Substitutions in a minibinder against CcmA

The target was CcmA from Sediminispirochaeta, an integral membrane protein involved in cell shape determination.

Target sequence: MARQQNKRKASATATTLGPQTVLKGILRFSDSLTIKGVFDGEIEASGHLVVEKGSRVKADIKVSSAVVSGSVTGNILAEEKLEMDSNGQVFGNVRTRRLRIADGVLFEGTCEMIKDPSGVDVFSTRGEKLKKTVTSV

Starting binder and first template: SRRYELKMNVEADGKPYVILATFTDEDGKEYEVYVEDEDADGAKVSLSFKDDDTAILNMDLNGQKIELEFPLEELQ

Co-folded model of the target and the binder:
């Protein structure tokens, strides 16, 4: 029996909670986590969250990035990036630096975009050819 | 008194784990946590109590650390 895999090198740190899993509480992690089942509570992580198609998450979520293909009820703070993929359903307020919403997503809530603090005031870089500061102080 | 069971199917680095935690309420906080995968060299699980109503499940699955803090009454 030859093994046949290595379709792709996934991020080696991904963990998946299976579809039969039903949990409640506060979930914390630092790498990647995929939820295929049911979760109710709070999610706090510095890593990446995947809410897979068919999953149901009722939680306030604070992560670095997330992809929602299942159902989320609650507020989502995804500091770097939030993607709502096909079949995604989000009921609640979202806050993120970058947001992508695929065609067919159901999103009911408000969205606040996190301002870029990259050392240049985003509001004042309405970009012209000429820079105002040509000298250092 | 009642007996509660928390069962999780987890996959880390393509390796499946079944994590089982059982509890006995009211007369004392007795619990048992183990991984059913007989090759548990890459897995460390533990259960502790934060207070009388809250437990903490810590999982270290091939270096991936996951913590679940959960209320014991939800296992009724």
């Amino acid at each position: 029996m030859a093994r046949q895999q290595n379709k792709r090198k996934a991020s080696a740190t991904a963990t998946t909670l299976g579809p039969q899993t039903v949990l409640k509480g506060i979930l914390r992690f630092s790498d990647s986590l995929t939820i295929k089942g049911v979760f109710d509570g709070e999610i706090e992580a510095s890593g990446h969250l995947v809410v897979e198609k068919g999953s149901r998450v009722k939680a306030d979520i604070k992560v670095s990035s997330a992809v929602v293909s299942g159902s989320v009820t609650g507020n989502i703070l995804a500091e770097e990036k939030l993607e709502m993929d096909s079949n995604g359903q989000v009921f609640g307020n979202v806050r993120t630096r970058r947001l992508r919403i695929a065609d067919g997503v159901l999103f009911e809530g408000t969205c606040e975009m996190i301002k870029d603090p990259s050392g240049v005031d985003v509001f004042s870089t309405r970009g012209e050819k000429l820079k105002k500061t040509v000298t250092s102080v | 008194s009642r007996r509660y069971e928390l069962k999780m199917n987890v996959e880390a680095d393509g390796k499946p784990y079944v994590i089982l935690a059982t509890f006995t309420d009211e007369d004392g906080k007795e619990y048992e946590v183990y991984v059913e995968d007989e090759d548990a060299d890459g897995a460390k699980v533990s259960l502790s109590f934060k207070d009388d109503d809250t437990a903490i499940l810590n999982m270290d699955l091939n270096g991936q650390k996951i913590e679940l803090e959960f209320p014991l009454e939800e296992l009724q």

All structures, and all gains, losses and neutral effects on binding, were computed rather than measured.

Design 1 evaluated p.Lys29Arg/p.Gln64Asn/p.Phe70Val. It was predicted to bind about as strongly as the template, which was kept. Binder Gln64 had rested against target Thr13 and Ala14 and hydrogen-bonded to Thr15, whereas the shorter Asn only grazed them, suggesting that those contacts were dispensable. Binder position 70 remained marginal, and position 29 had no stable contact.

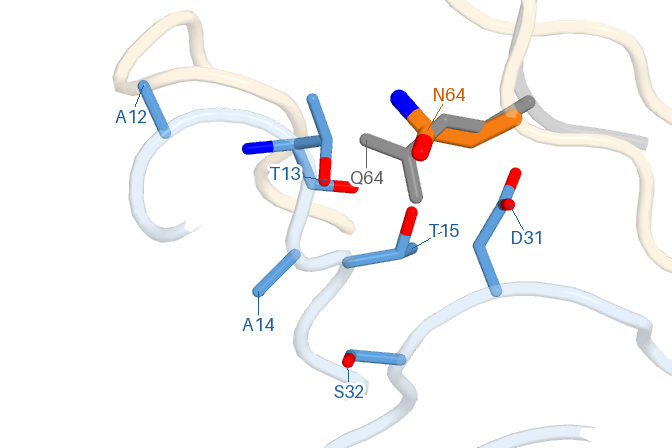
Binder p.Gln64Asn near target Thr13, Ala14 and Thr15, with the old side chain gray, the new one orange and target residues blue. Throughout, dashed lines are the polar contacts of just the one model drawn; the description keeps to bonds found in a majority of the models.

Design 2, p.Thr22Ser/p.Gln64Asn/p.Glu74Phe, versus the template: predicted stronger, and adopted as the new template. Binder loop residue 74 traded a salt bridge with target Lys24 for packing across Val22, Leu23 and Lys24. This broader nonpolar contact probably explained the gain, since binder Ser22 had no stable contact and Asn64 had appeared in a neutral design, although no substitution was tested alone.

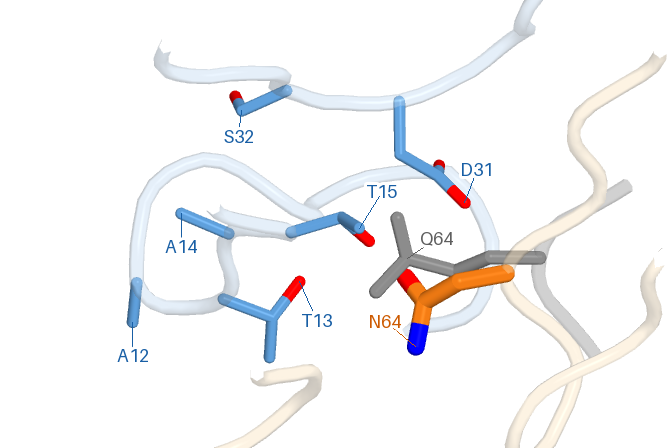
Binder p.Gln64Asn near target Thr13, Thr15 and Asp31.

Design 3 modeled p.Asn9Gln/p.Lys65Met/p.Phe74Tyr, which appeared to impair binding and was dropped. Binder Gln9 added a hydrogen bond to target Gln20, and binder position 65 stayed peripheral. However, binder Tyr74 packed only against target Lys24, perhaps because its hydroxyl suited the nonpolar Val22 and Leu23 poorly. Binder Asp13 also lost its packing against target Thr13.

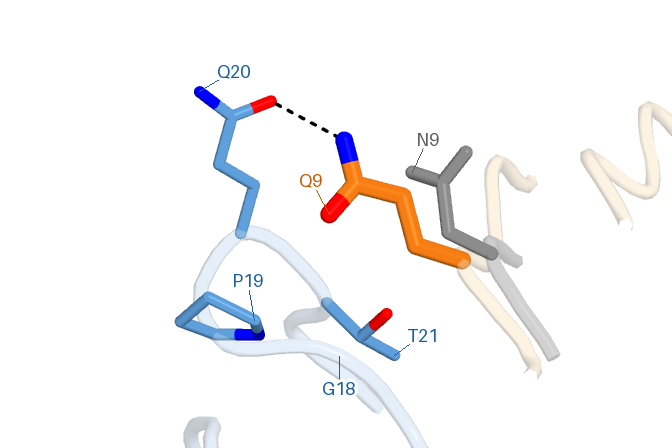
Binder p.Asn9Gln near target Gly18, Gln20 and Thr21.

With p.Val10Tyr/p.Glu11Gln/p.Lys65Asn present in design 4, the binder's hold was predicted to loosen greatly, and the template stood. The pose shifted: binder position 10 lost its packing against target Leu17, and binder position 11 its backbone hydrogen bond with target Thr16. New hydrogen bonding between binder Asn65 and target Ser30 did not compensate. The bulky Tyr may have pushed the binder's first strand off its partner.

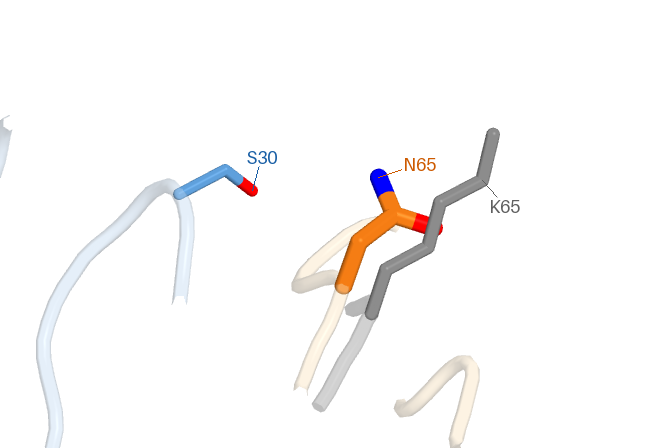
Binder p.Lys65Asn near target Ser30.

On the prediction for design 5, p.Glu67Gly/p.Leu68Glu/p.Pro71Ala made binding far weaker, with no reliable pose, and was discarded. In the template's sixth strand, Glu67 had made a backbone hydrogen bond and a salt bridge with target Arg28. Binder Leu68 had lain against target Leu23, Gly25 and Leu27, and binder Pro71 against target Lys24. A charge facing leucines and a flexible Gly within a strand were both plausible causes.

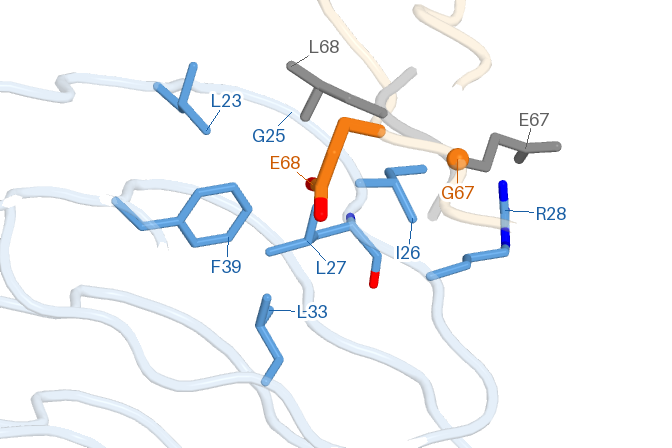
Binder p.Leu68Glu/p.Glu67Gly, laid onto the earlier pose, near target Leu23, Leu27 and Arg28.

Design 6 evaluated p.Asn64Thr/p.Phe70His/p.Pro71Val. It was predicted to bind far more weakly than the template, could not be placed with confidence, and was set aside. Binder Asn64 and Phe70 had only brushed the target, so losing binder Pro71 from against target Lys24 was a possible cause, though the more polar His could also have contributed.

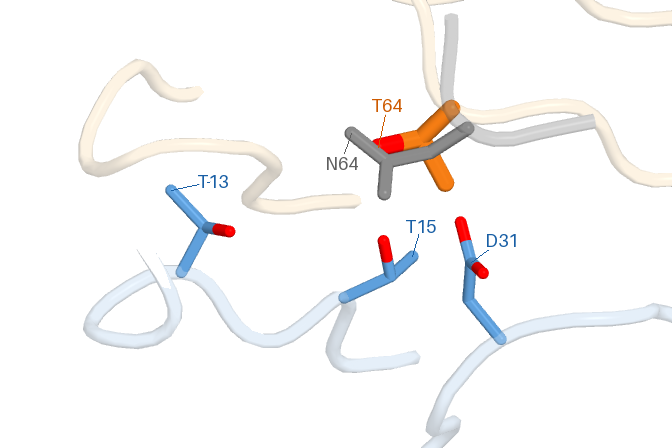
Binder p.Asn64Thr near target Thr13, Thr15 and Asp31.

Design 7, p.Asp27Asn/p.Asn62Leu/p.Phe70Thr, versus the template: predicted stronger, so all three substitutions were carried forward. Where binder Phe70 had skimmed target Lys24 and Gly25, Thr hydrogen-bonded to the Lys24 backbone. Thr suits strands and offers a hydroxyl close to the main chain. It seemed the likeliest contributor, as binder positions 27 and 62 made no lasting target contact.

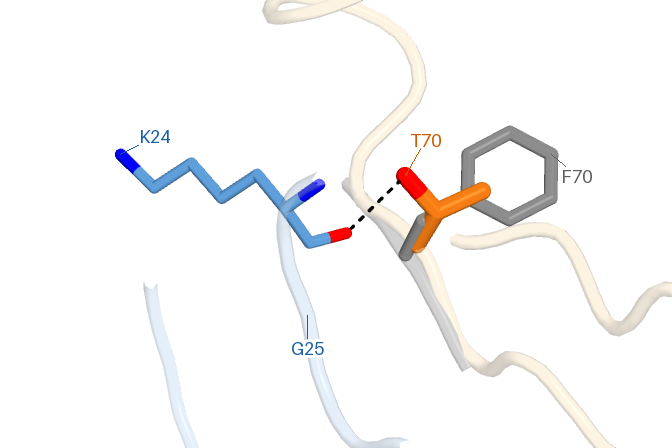
Binder p.Phe70Thr near target Lys24 and Gly25.

Design 8 modeled p.Leu68Ala/p.Thr70Glu/p.Pro71Phe, which appeared to impair binding severely, gave no dependable pose and was dropped. Binder Ala68 was probably too short to reach target Leu23 and Leu27 as Leu had. The other substitutions replaced the binder's hydrogen-bonding Thr and compact Pro beside target Lys24, so the damage could not be assigned to one position.

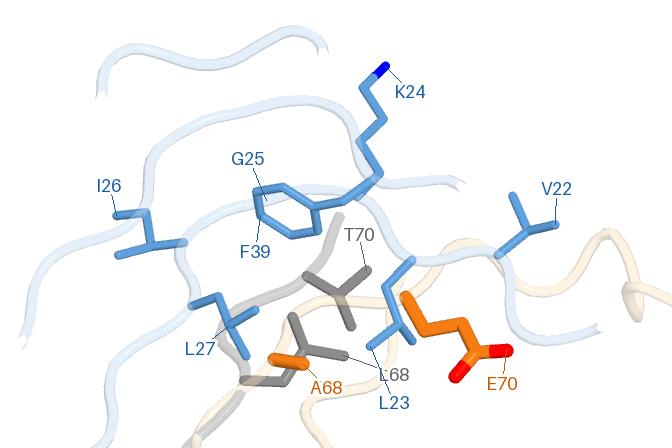
Binder p.Leu68Ala/p.Thr70Glu near target Leu23, Lys24 and Leu27.

With p.Met8Val/p.Gly14Asp/p.Phe74Arg present in design 9, the hold was expected to loosen sharply, and the template was retained. Binder Met8 had spanned target Thr21 and Leu23, but the shorter Val reached only Leu23. The charged binder Arg74 kept none of Phe's packing, and position 14 still lacked a stable contact. The lost nonpolar contact probably outweighed a new hydrogen bond from binder Asn64 to target Thr15.

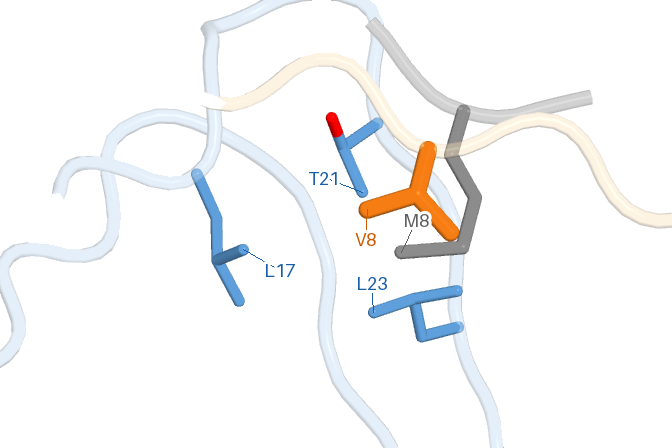
Binder p.Met8Val near target Leu17, Thr21 and Leu23.

On the prediction for design 10, p.Met8Asn/p.Asn64His/p.Phe74Tyr made binding much weaker and was not kept. The pose was too uncertain to read new contacts. Binder Met8 and Phe74 had both packed against target Leu23, so making both more polar may have undermined the same patch. The effect of His at the peripheral binder position 64 could not be separated.

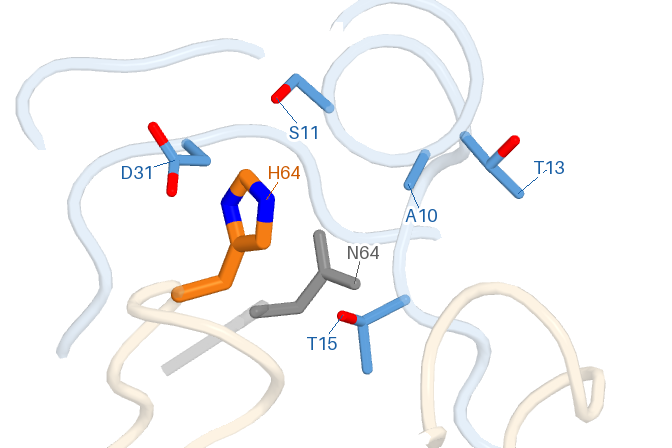
Binder p.Asn64His near target Thr13, Thr15 and Asp31.

Design 11 evaluated p.Glu69Asp/p.Pro71Glu/p.Phe74Tyr. It was predicted to bind more weakly than the template, which stayed. Binder Asp69 kept the backbone hydrogen bond with target Ile26 but, probably for lack of reach, lost the packing there and the salt bridge to Arg28. Binder Glu71 lost hold of target Lys24, and binder Tyr74 again packed against that lysine alone. Added packing of binder Ile66 and Leu68 against target Leu33 and Gly25, respectively, did not make up the difference.

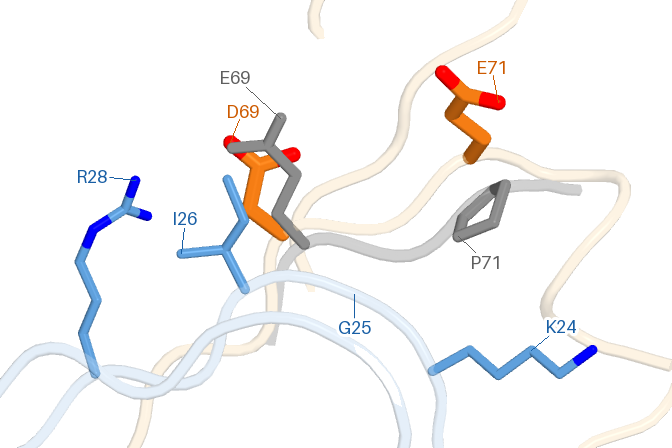
Binder p.Glu69Asp/p.Pro71Glu near target Lys24, Ile26 and Arg28.

Design 12, p.Met8Ser/p.Asn9Ser/p.Phe74Ile, versus the template: predicted far weaker, without a trustworthy pose, and discarded. Binder Asn9 had hydrogen-bonded to target Gly18 and Thr21 through backbone atoms. The likelier losses were therefore at binder positions 8 and 74, where a small polar Ser and a branched Ile may have failed to cover target Thr21 through Lys24.

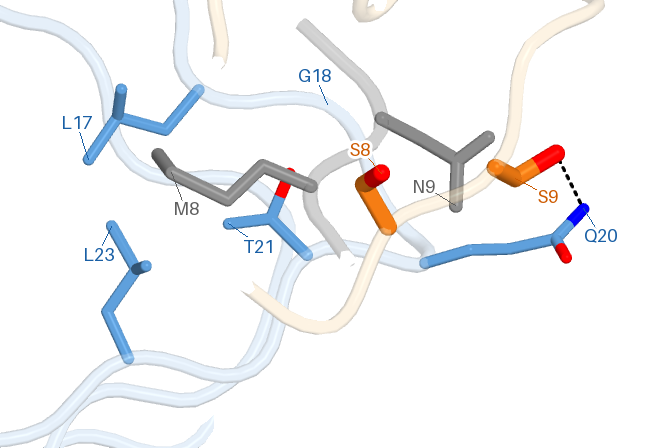
Binder p.Asn9Ser/p.Met8Ser near target Gly18, Thr21 and Leu23.

Design 13 modeled p.Leu62Asn/p.Thr70Val/p.Phe74Glu, which appeared to impair binding greatly and was dropped. Binder Val70, lacking a hydroxyl, lost the hydrogen bond to target Lys24, and binder Pro71 lost its packing there. Binder Glu74 regained its salt bridge but gave up target Val22 and Leu23, while binder Asn62 only grazed target Thr13. Charge pairing thus seemed a poor replacement for the lost contacts.

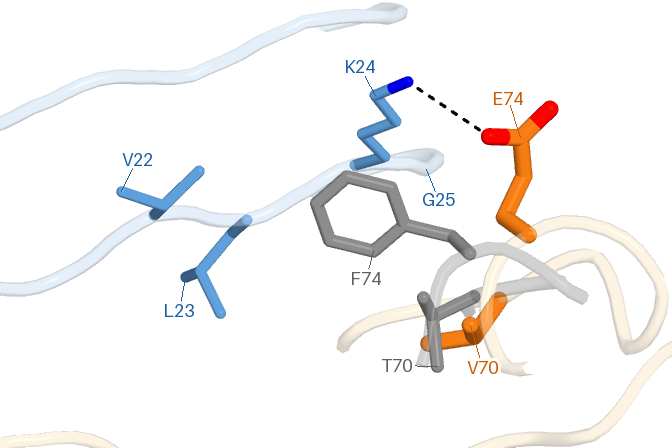
Binder p.Phe74Glu/p.Thr70Val near target Val22, Leu23 and Lys24.

With p.Tyr17Arg/p.Thr24Asp/p.Glu26Asp present in design 14, the hold was predicted to stay about the same, leaving the template in place. These positions in the binder's second strand had no stable target contact before or after. Elsewhere, binder Asn64 gained contacts with target Thr15 and Asp31 while binder Val10 lost its packing against target Leu17, changes that may have offset each other.

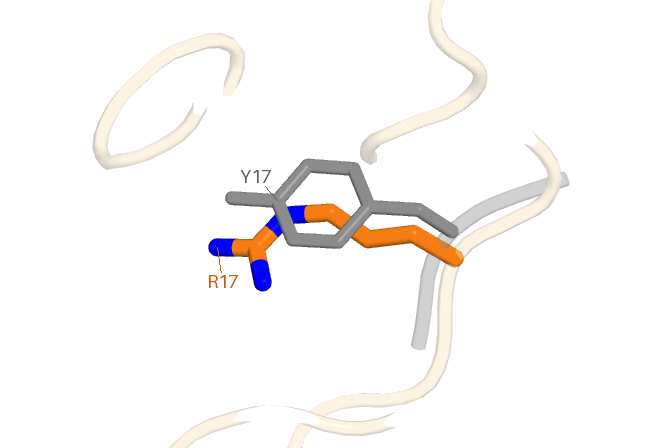
Binder p.Tyr17Arg, with no target residue close enough to draw.

On the prediction for design 15, p.Glu26Asp/p.Tyr31Gly/p.Glu32Pro made binding stronger, and this became the template. None of these positions in the binder's second and third strands engaged the target steadily, before or after. Binder Leu68 gained packing against target Gly25, but that had also happened in the unsuccessful design 11. The contacts did not explain the gain, and Gly and Pro usually disfavor strands.

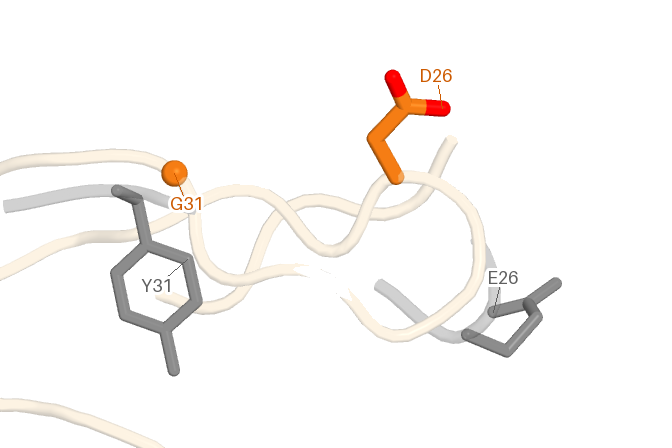
Binder p.Glu26Asp/p.Tyr31Gly, with the old binder laid onto the new pose and no target residue close enough to draw.

Design 16 evaluated p.Tyr34Thr/p.Val35Ile/p.Ala43Leu. It was predicted to bind about as strongly as the template and was not adopted. Neither the old nor the new residues, in the binder's third and fourth strands, held a target contact. Binder Asn64 gained a hydrogen bond to target Thr15. Meanwhile, binder Val10 and Glu69 lost packing against target Leu17 and Ile26, and binder Asp13 lost its backbone pairing with target Ala14.

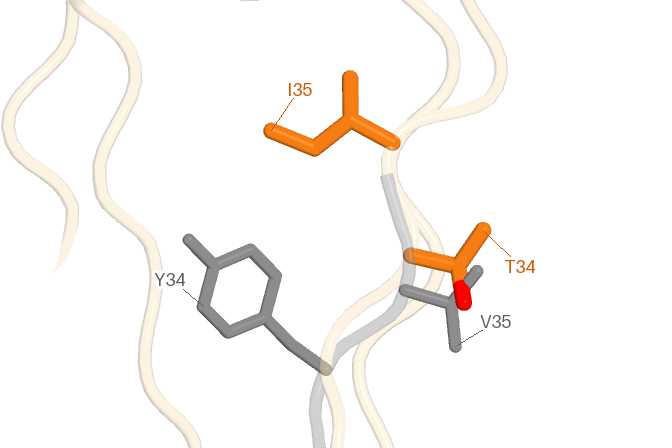
Binder p.Tyr34Thr/p.Val35Ile, with the old binder laid onto the new pose and no target residue near enough to show.

Design 15 was the best overall, with a confidently modeled interface and far stronger predicted binding than the start. It combined the substitutions of designs 2, 7 and 15.

Final sequence: SRRYELKMNVEADGKPYVILASFTDDNGKEGPVYVEDEDADGAKVSLSFKDDDTAILNMDLLGNKIELETPLEFLQ

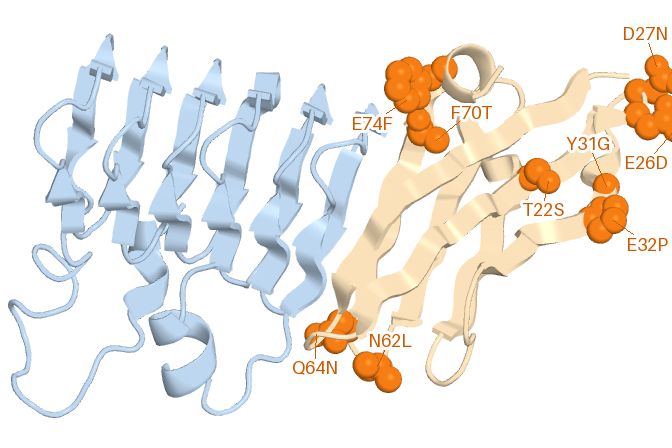
The final complex, with the target pale blue, the binder pale orange and side chains that differ from the start as orange spheres.

The predictions favored a binder that paired its backbone with two stretches of the target: binder residues 9, 11 and 13 with target Gly18, Thr16 and Ala14, and binder residues 67 and 69 with target Arg28 and Ile26. They favored sizable nonpolar side chains around target Leu23, supplied by binder Leu6, Met8, Leu68 and Phe74. Target Lys24 seemed best served by a hydrogen-bonding Thr at binder position 70 and Pro at 71, and target Arg28 by long acidic side chains at binder positions 67 and 69.

Because substitutions came in groups, these preferences remained inferences. The predictions argued against smaller or polar residues at binder positions 8 and 68, a bulky residue at 10, shortening Glu67 or Glu69, replacing Pro71, and exchanging Phe74 for Tyr, Ile or a charged residue.